# Reading a Nanobody Interface on a DUF2007 Domain, Mutation by Mutation

The residue to notice first is a phenylalanine on a strand of the target, with two tyrosines near it and a run of glutamates off to one side. A binder here has to suit greasy, aromatic and acidic surface at once.

The target is a DUF2007 domain-containing protein from Acidobacteriota, and the binder is a nanobody (VHH). The structures and the binding effects described here all come from computer prediction; nothing was measured.

Target sequence: MRRDPEEFGEEELELFYIAGRLQEAKKIEAILDGQGIDYAIQVEHYRAGVIFASVRAGAFFYALPAEAARSRETLKRLGYKVQEPLP
Starting nanobody: QVQLQESGGGLVQPGGSLRLSCAASGRSGILLAMGWFRQAPGKGREFVASIYVYFGTTDYTDSVKGRFTISRDNAKNTMYLQMNNLKPEDTATYYCARSSTASSLRRPEDYNHWGQGTQVTVSS

Folding the sequences together gives this model.
């Protein structure tokens, strides 16, 4: 279920997916809700590219570490390119 | 709670080099970006450099491009600023900061945690 970031308290949240379009974000939300996963979304305007990045809007998906790992596994199985954990 | 601590400042001659470190104790909430700012006496806090944690994309103020390099070692929870070819106008207190947003990252308002600062003095 979608939560505000504050509902996770002081816990570390991991980024596990970035959706570049609203319809893609809604598909991800439906998948996560169907799996009973608690997650947060932040819409960010970020730079993508090598030399001079264009500003893009994206929905950034976060969860606690265990739920982020579950989410990555599920989304990879469904063919989505996830954001891997930080090294 | 995340606590940020800068180190590596000091006195250096023009043309010299310093490497600043920003060690974070703990991990909490969302971390998307980190940055370096500086403040000279009688001036406002100036953007120096930023890095997006997940992408590694960097940004620099024009006056430091080609001389300063921001980097991060995520395993050590530490950010660095390599400063080469230092000039007297680089003299300032340097602050590290972290952000839970990915917006412009050039303004102090874009950051929600700050270190206490480390002094860099470039003088002959």
């Amino acid at each position: 279920m979608r939560r505000d970031p504050e509902e996770f308290g002081e816990e570390e949240l991991e980024l596990f997916y970035i959706a570049g379009r609203l319809q893609e974000a809604k598909k991800i939300e439906a998948i996560l809700d169907g799996q009973g996963i608690d997650y947060a979304i932040q819409v960010e305007h970020y730079r993508a590219g090598v030399i001079f990045a264009s500003v893009r809007a994206g929905a950034f998906f976060y969860a606690l570490p265990a739920e982020a790992a579950r989410s990555r596994e599920t989304l990879k199985r469904l063919g989505y390119k996830v954001q891997e954990p930080l090294p | 709670q995340v606590q940020l601590q800068e180190s590596g400042g000091g006195l250096v001659q023009p043309g010299g080099s310093l490497r600043l470190s920003c060690a974070a104790s703990g991990r909490s909430g969302i971390l998307l970006a980190m940055g370096w700012f500086r403040q000279a006496p009688g001036k406002g806090r100036e953007f120096v450099a930023s890095i997006y944690v997940y992408f590694g994309t960097t940004d620099y103020t024009d006056s430091v491009k080609g001389r300063f390099t921001i980097s991060r070692d995520n395993a050590k929870n530490t950010m660095y600023l390599q400063m080469n070819n230092l000039k007297p106008e680089d003299t300032a207190t340097y602050y590290c900061a972290r952000s839970s947003t990915a917006s412009s990252l050039r303004r102090p308002e874009d950051y929600n945690h700050w270190g206490q600062g480390t002094q860099v003095t470039v003088s002959s």

Numbering runs sequentially along each chain, not by an antibody scheme. The phenylalanine is target F60, its tyrosine neighbours are Y46 and Y62, and the glutamates are E10, E11 and E12. In the starting model, CDR1 spans the acidic run and the strands, CDR2 reaches L15 and L86, and CDR3 runs beside Q42 and E44. Each round mutates the template, which is the best design at that point.

## The strand face around F60 and E44

Problem: Binder F55, in CDR2, packs against target I18, Y46 and F60. What happens with F55R, which puts a positive charge there?

Solution: The modelled interface deteriorates greatly, and the template stays as it is. No reliable placement emerges for R55, so its contacts are unknown. Likely, a charged chain is a poor replacement for an aromatic ring beside I18 and F60.

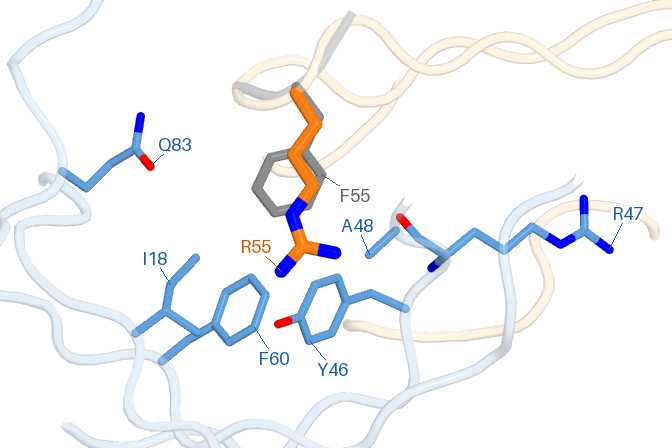
F55R laid onto the earlier design's pose, with the old side chain gray, the new one orange and target residues I18, Y46, R47, A48, F60 and Q83 blue. Only one of the repeated predictions is pictured each time, with dashes for its possible hydrogen bonds; a bond that most other predictions lack is treated as absent in the text.

Problem: In CDR3, binder A102 makes a backbone H-bond to target E44, and its small side chain packs on the same residue. Can the position take A102W?

Solution: This mutation is predicted to be strongly deleterious, so A102 remains in the template. The model gives no trustworthy position for W102. The sheer size of tryptophan is a plausible cause.

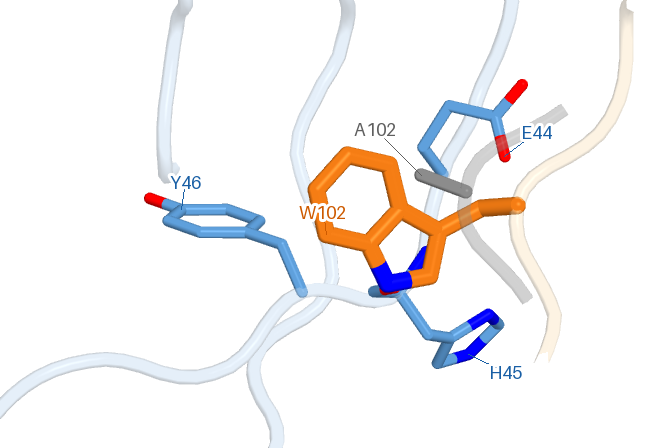
A102W, shown with target E44, H45 and Y46.

Problem: Binder L32, in CDR1, packs on target E44 and F60. Binder Y54, in CDR2, packs on L15 and L86, and its side chain H-bonds to the backbone of L15. How does the interface respond to L32R and Y54R together?

Solution: Predicted affinity is much lower, and neither mutation is kept. The new contacts cannot be read with confidence. Two charged chains replacing largely nonpolar contacts may explain the drop, but this round cannot divide the blame between them.

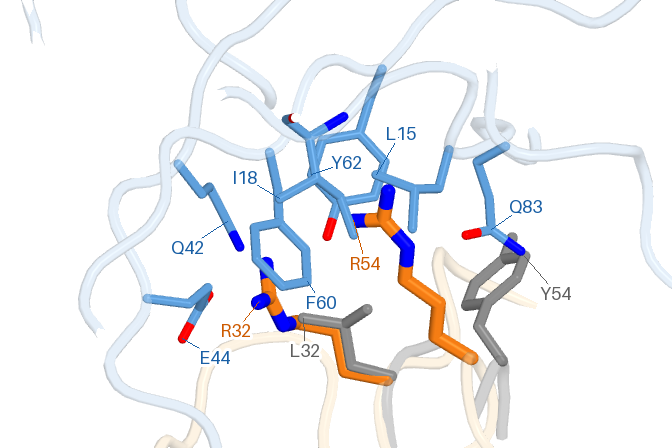
Y54R and L32R laid onto the earlier design's pose, with target L15, I18, Q42, E44, F60, Y62 and Q83.

## The CDR1 edge, from P5 to L13

Problem: Binder I30, in CDR1, packs on target P5, L13 and Y62. Is I30M, one nonpolar side chain for another, an even trade?

Solution: It is computed to be highly unfavorable, and I30 stays. M30 has no dependable pose to inspect. Polarity hardly changes, so the different shape of the side chain may matter, though the contacts cannot confirm it.

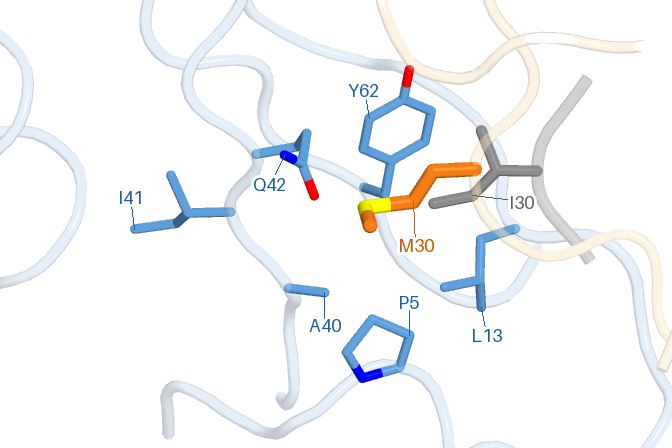
I30M, shown with target P5, L13, A40, I41, Q42 and Y62.

Problem: Binder G29, in CDR1, shares backbone-to-backbone H-bonds with target E11 and L13. Binder Y52, in CDR2, only grazes Y46 and R47. What do G29D and Y52F do as a pair?

Solution: The pair is predicted to be strongly deleterious, and the template is unchanged. Neither new residue is placed convincingly. An aspartate near the target's glutamates would probably suffer charge repulsion, but Y52F was changed too, so the cause stays open.

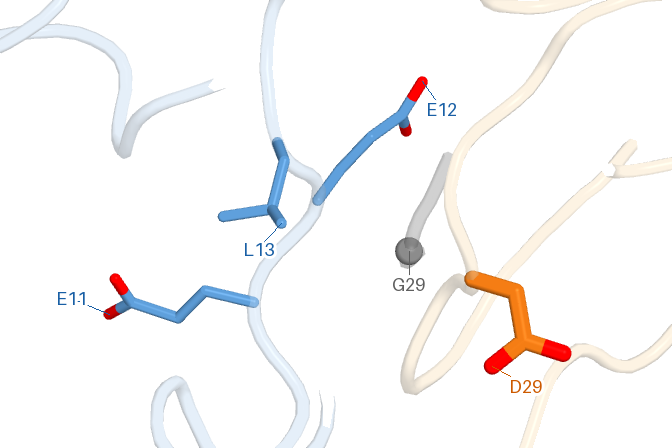
G29D, shown with target E11, E12 and L13.

## CDR3 and CDR2 along Q42 to R47

Problem: Binder S100, in CDR3, makes a backbone H-bond to target Q42. What follows from S100D, which adds a negative charge?

Solution: The modelled interface improves, and D100 joins the template. Yet D100 itself comes only marginally near Q42 and E44, while S28 loses its H-bond to the backbone of E10 and I30 loses its packing on P5. The listed contacts do not explain the gain.

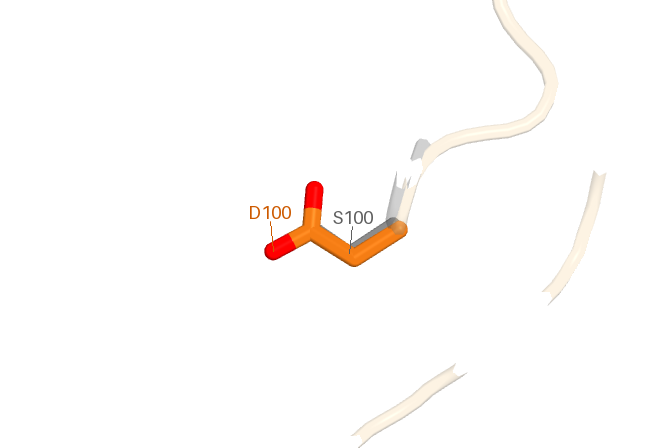
S100D, with no target residue close enough to be drawn.

Problem: In this template, binder Y52 packs on target Y46 and R47, and its side chain H-bonds to the backbone of R47. Y54 packs on L15, Q83 and L86, and its side chain H-bonds to the backbone of L15. What becomes of CDR2 with Y52R and Y54F together?

Solution: Predicted affinity falls steeply, and both tyrosines stay. The pose is too uncertain to show what R52 and F54 touch. Phenylalanine lacks the hydroxyl that tyrosine can use for an H-bond, which may contribute, but the two effects are not separated.

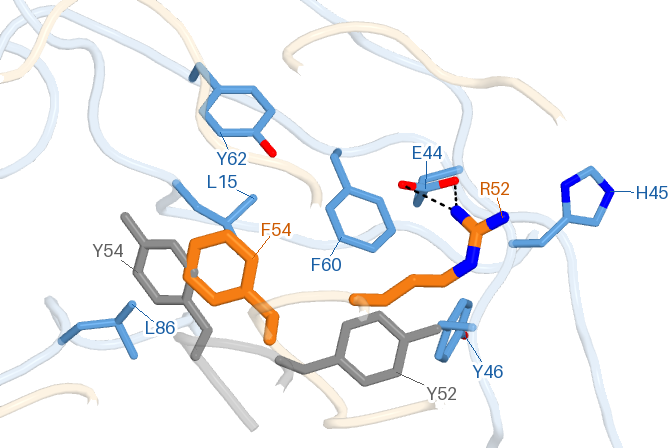
Y54F and Y52R, shown with target L15, E44, H45, Y46, F60, Y62 and L86.

Problem: Binder Y52 still packs on target Y46 and R47 and H-bonds to the backbone of R47. What if it carries a negative charge instead, as Y52E?

Solution: The mutation is computed to be favorable, and E52 enters the template. It holds no steady contact of its own. Around it, V53 trades packing on L86 for packing on P85 and a backbone-to-backbone H-bond with L86, and Y54 adds packing on E84, while L32 loses E44 and Y62. The resettled CDR2 may account for the gain, but the contact changes are mixed.

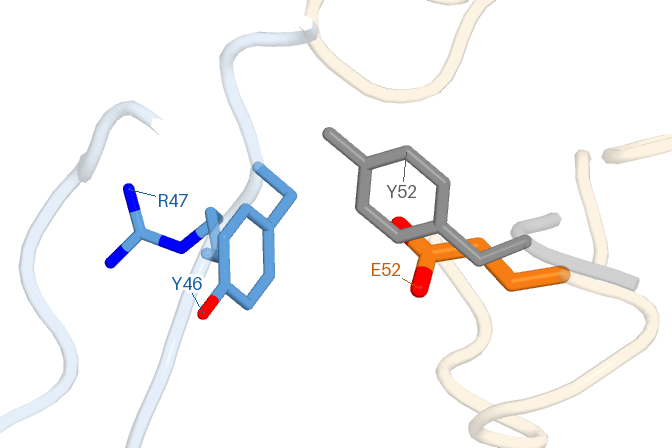
Y52E, shown with target Y46 and R47.

## The E44 contact and its neighbours

Problem: Binder T101, in CDR3, lies at the fringe of target E44 with only slight contact. Does T101I, which swaps a polar side chain for a greasy one, suit the spot?

Solution: The modelled interface deteriorates greatly, and T101 remains. I101 cannot be placed reliably. A nonpolar side chain is probably a poor neighbour for a charged glutamate.

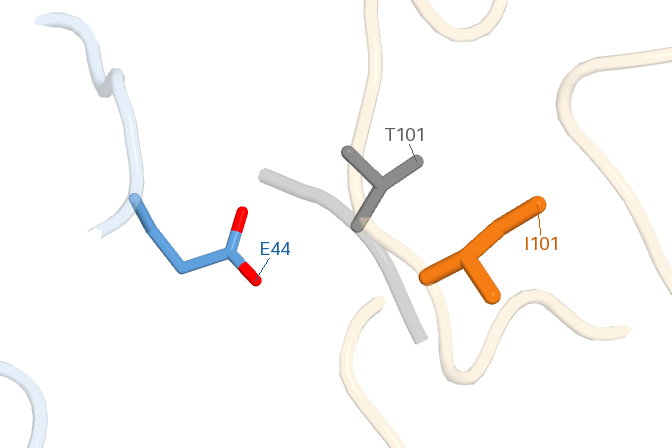
T101I laid onto the earlier design's pose, with target E44.

Problem: T101I is now joined by Y54S. Binder Y54 packs on target L15, Q83, E84 and P85 and H-bonds through its side chain to the backbone of L15; T101 has the same slight contact with E44. How does the pair fare?

Solution: It is predicted to be strongly deleterious, and the template holds. Neither residue has a pose worth interpreting. Serine lacks tyrosine's large ring, which may hurt, but T101I is unfavorable by itself, so the share due to Y54S is unknown.

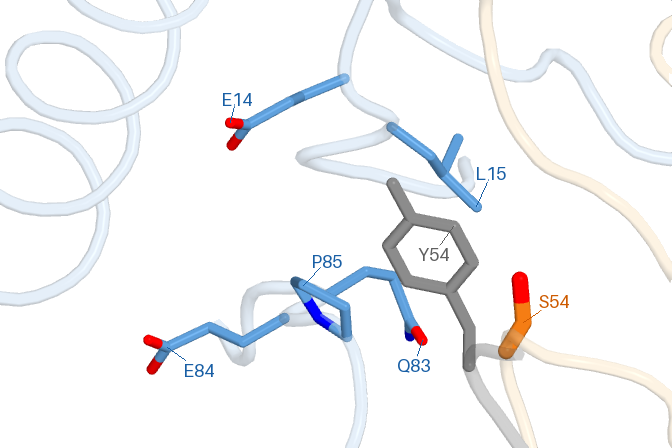
Y54S laid onto the earlier design's pose, with target E14, L15, Q83, E84 and P85.

Problem: Binder L32, in CDR1, now packs on target F60 alone. What does L32E, a negative charge in place of a greasy chain, do there?

Solution: Predicted affinity is much lower, and L32 is retained. The whole binder adopts a different pose, in which E32 has only a passing contact with target L22. Loss of nonpolar contact with F60 is a likely reason.

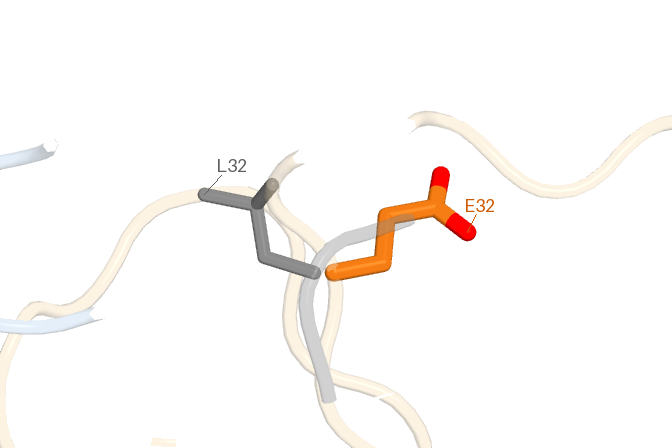
L32E, with the old binder laid onto the new pose and no target residue close enough to be drawn.

## CDR2 and CDR3 on either side of Y46

Problem: Binder F55 packs on target I18 and Y46, while A102 packs on Y46 and F60. What is the effect of making F55R and A102L together?

Solution: The pair is predicted to be beneficial, and both mutations enter the template. The side chain of R55 H-bonds to the backbone of R47, L102 packs on F60, and T101 gains an H-bond to E44; S103 loses its packing on H45. Leucine's larger nonpolar surface may help against F60, but this round cannot credit either mutation alone.

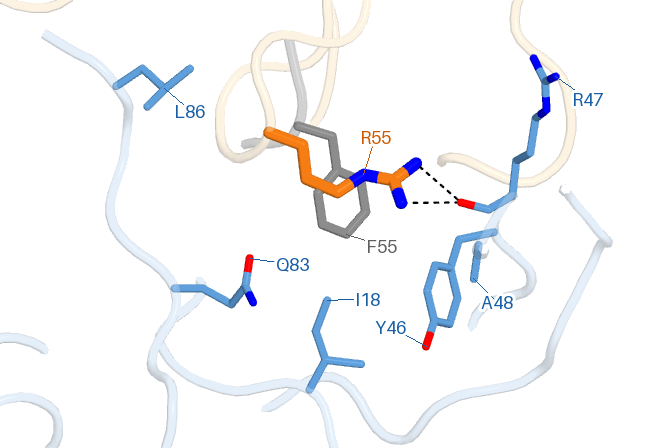
F55R, shown with target I18, Y46, R47, A48, Q83 and L86.

Problem: Binder R55 now H-bonds through its side chain to the backbone of target R47. Does R55N, shorter and uncharged, change the outcome?

Solution: It is computed to be about neutral, and the template keeps R55. N55 gives up the H-bond and makes only faint contact with L86. Since little changes, that H-bond probably contributes little to the prediction.

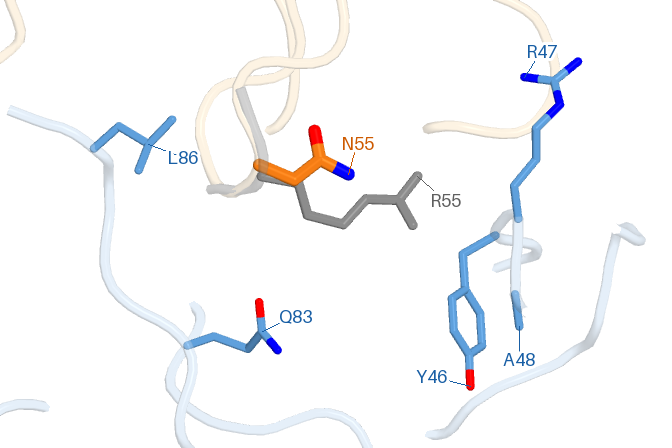
R55N, shown with target Y46, R47, A48, Q83 and L86.

## The acidic run, E10 to E12

Problem: Binder R27, in CDR1, packs on target E12. What does R27V, which keeps some bulk but removes the charge, do?

Solution: The modelled interface deteriorates greatly, so R27 stays. V27 still packs on E12, but G29 loses its backbone-to-backbone H-bond with E10. Loss of a positive charge beside several glutamates is the likely problem.

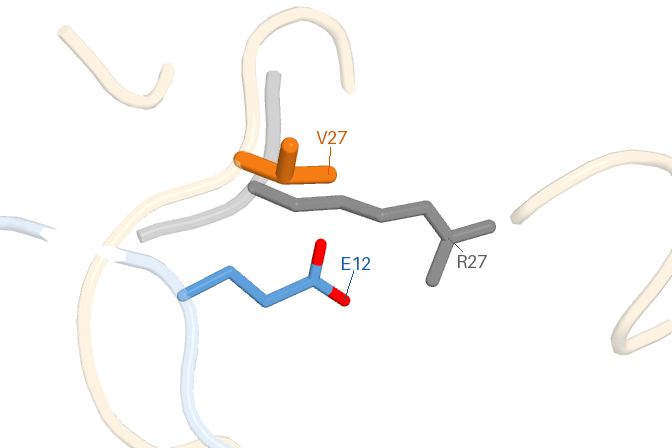
R27V, shown with target E12.

## The CDR3 stretch from E44 to F60

Problem: Binder S103, in CDR3, has only light contact with target H45. Does S103T, which adds a methyl group, matter?

Solution: The change is predicted to be neutral, and S103 is kept. T103 does pack on H45 and forms a backbone-to-backbone H-bond with it. Why these extra contacts bring no computed gain is not evident.

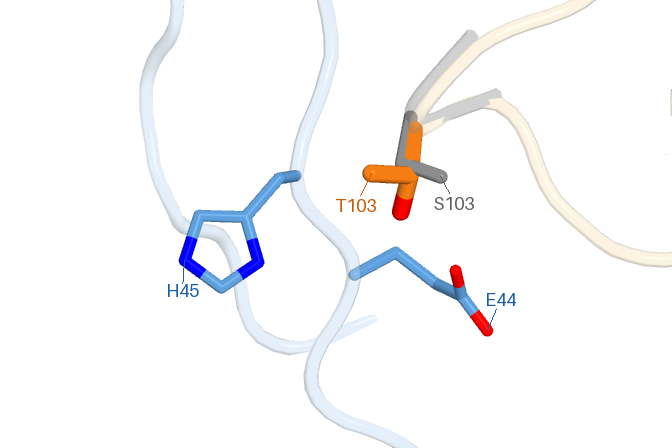
S103T, shown with target E44 and H45.

Problem: Binder R27 packs on target E12, and S103 touches H45 lightly. What do R27Y and S103R do together?

Solution: Predicted affinity drops sharply, and neither mutation is adopted. Y27 packs on E12, and R103 packs on H45 with a backbone-to-backbone H-bond, but G29 loses its H-bond with E10 and T101 loses the one to E44. The missing positive charge at 27 may again be costly, though S103R could share the blame.

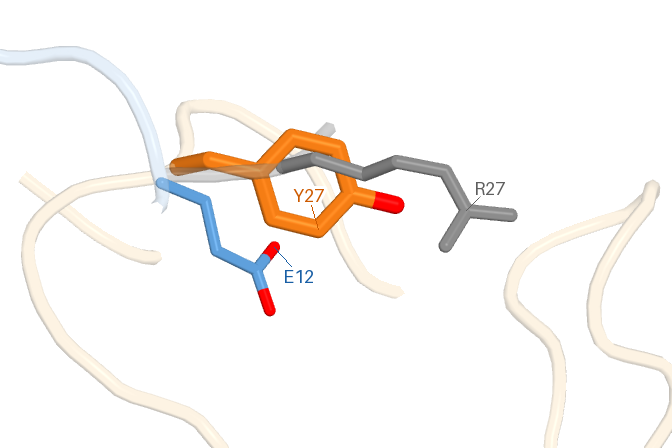
R27Y, shown with target E12.

Problem: Binder R27 packs on target E12, and L102 packs on F60. How does the interface take R27K, which keeps the charge, alongside L102W, which adds a large aromatic?

Solution: The pair is computed to be highly unfavorable, and the template stands. K27 forms a salt bridge with E11, and W102 packs on L15, I18, Y46 and F60. Even so, the G29 H-bond with E10 and the T101 H-bond to E44 disappear. Tryptophan's bulk may disturb its neighbours, but the two mutations are not separated.

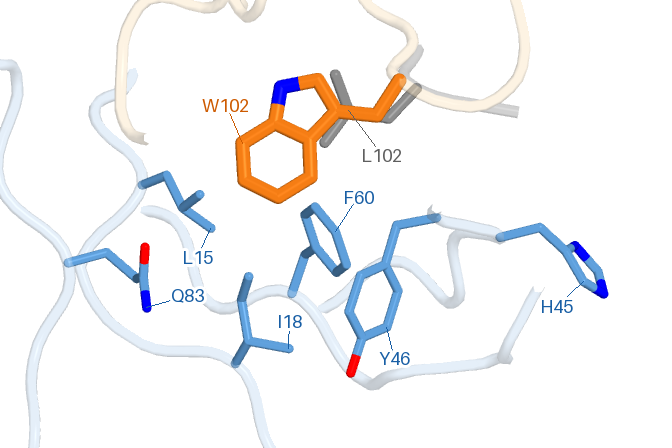
L102W, shown with target L15, I18, H45, Y46, F60 and Q83.

Problem: Binder L102 packs on target F60. Can L102H, a ring that is smaller and more polar than tryptophan, serve there?

Solution: The mutation is predicted to be strongly deleterious, and L102 remains. H102 has no pose firm enough to read. Histidine's polarity probably suits the contact with F60 less well than leucine does.

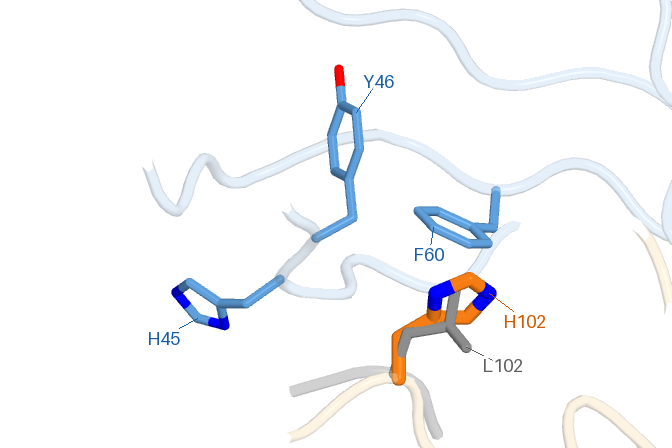
L102H, shown with target H45, Y46 and F60.

## The assembled interface

The best design is the final template, which carries S100D, Y52E, F55R and A102L. Its modelled interface is confident and greatly improved over the start.

Final nanobody: QVQLQESGGGLVQPGGSLRLSCAASGRSGILLAMGWFRQAPGKGREFVASIEVYRGTTDYTDSVKGRFTISRDNAKNTMYLQMNNLKPEDTATYYCARSDTLSSLRRPEDYNHWGQGTQVTVSS

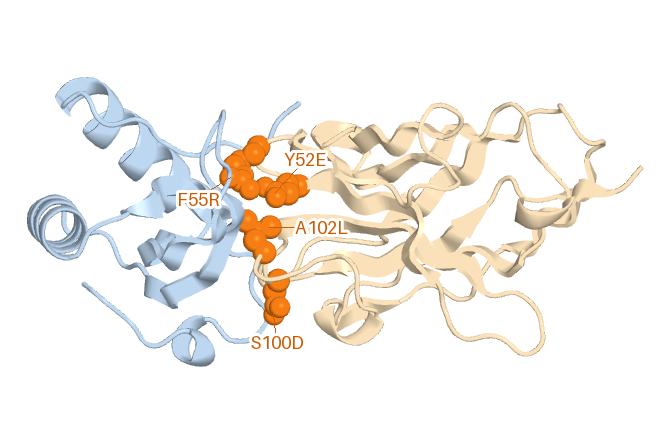
The whole final complex, target pale blue and binder pale orange, with the side chains that differ from the start as orange spheres.

## What this target wants from a binder

Around F60, the predictions favor nonpolar side chains: leucine at binder 32 and, in the final setting, leucine at 102. Charge at 32 fares badly, although the arginine was tested only alongside another mutation. At 102, histidine and tryptophan both do poorly, with the tryptophan tested once alone in the starting design and once with R27K. Isoleucine at 30, against L13 and Y62, is favored over methionine.

Beside the glutamates, arginine at 27 is favored over valine. Tyrosine and lysine appeared only in failing pairs, so lysine in particular remains unresolved. G29 meets this stretch through its backbone, and the one aspartate tried there came with a second change.

Y54 combines packing on L15 and the 83 to 85 stretch with an H-bond to the backbone of L15. Every replacement fared badly, but always in company. T101 should stay polar near E44; isoleucine is unfavorable there.

Other positions are more forgiving or less well understood. Position 55 accepts arginine or asparagine in the late template, whereas arginine failed in the starting design, so context matters. Position 103 tolerates threonine. The acidic residues at 52 and 100 are favored, but their own contacts do not show why. The predictions favor keeping the nonpolar, acidic-facing and E44-facing contacts together, and avoiding any new side chain that wins contacts by costing its neighbours theirs.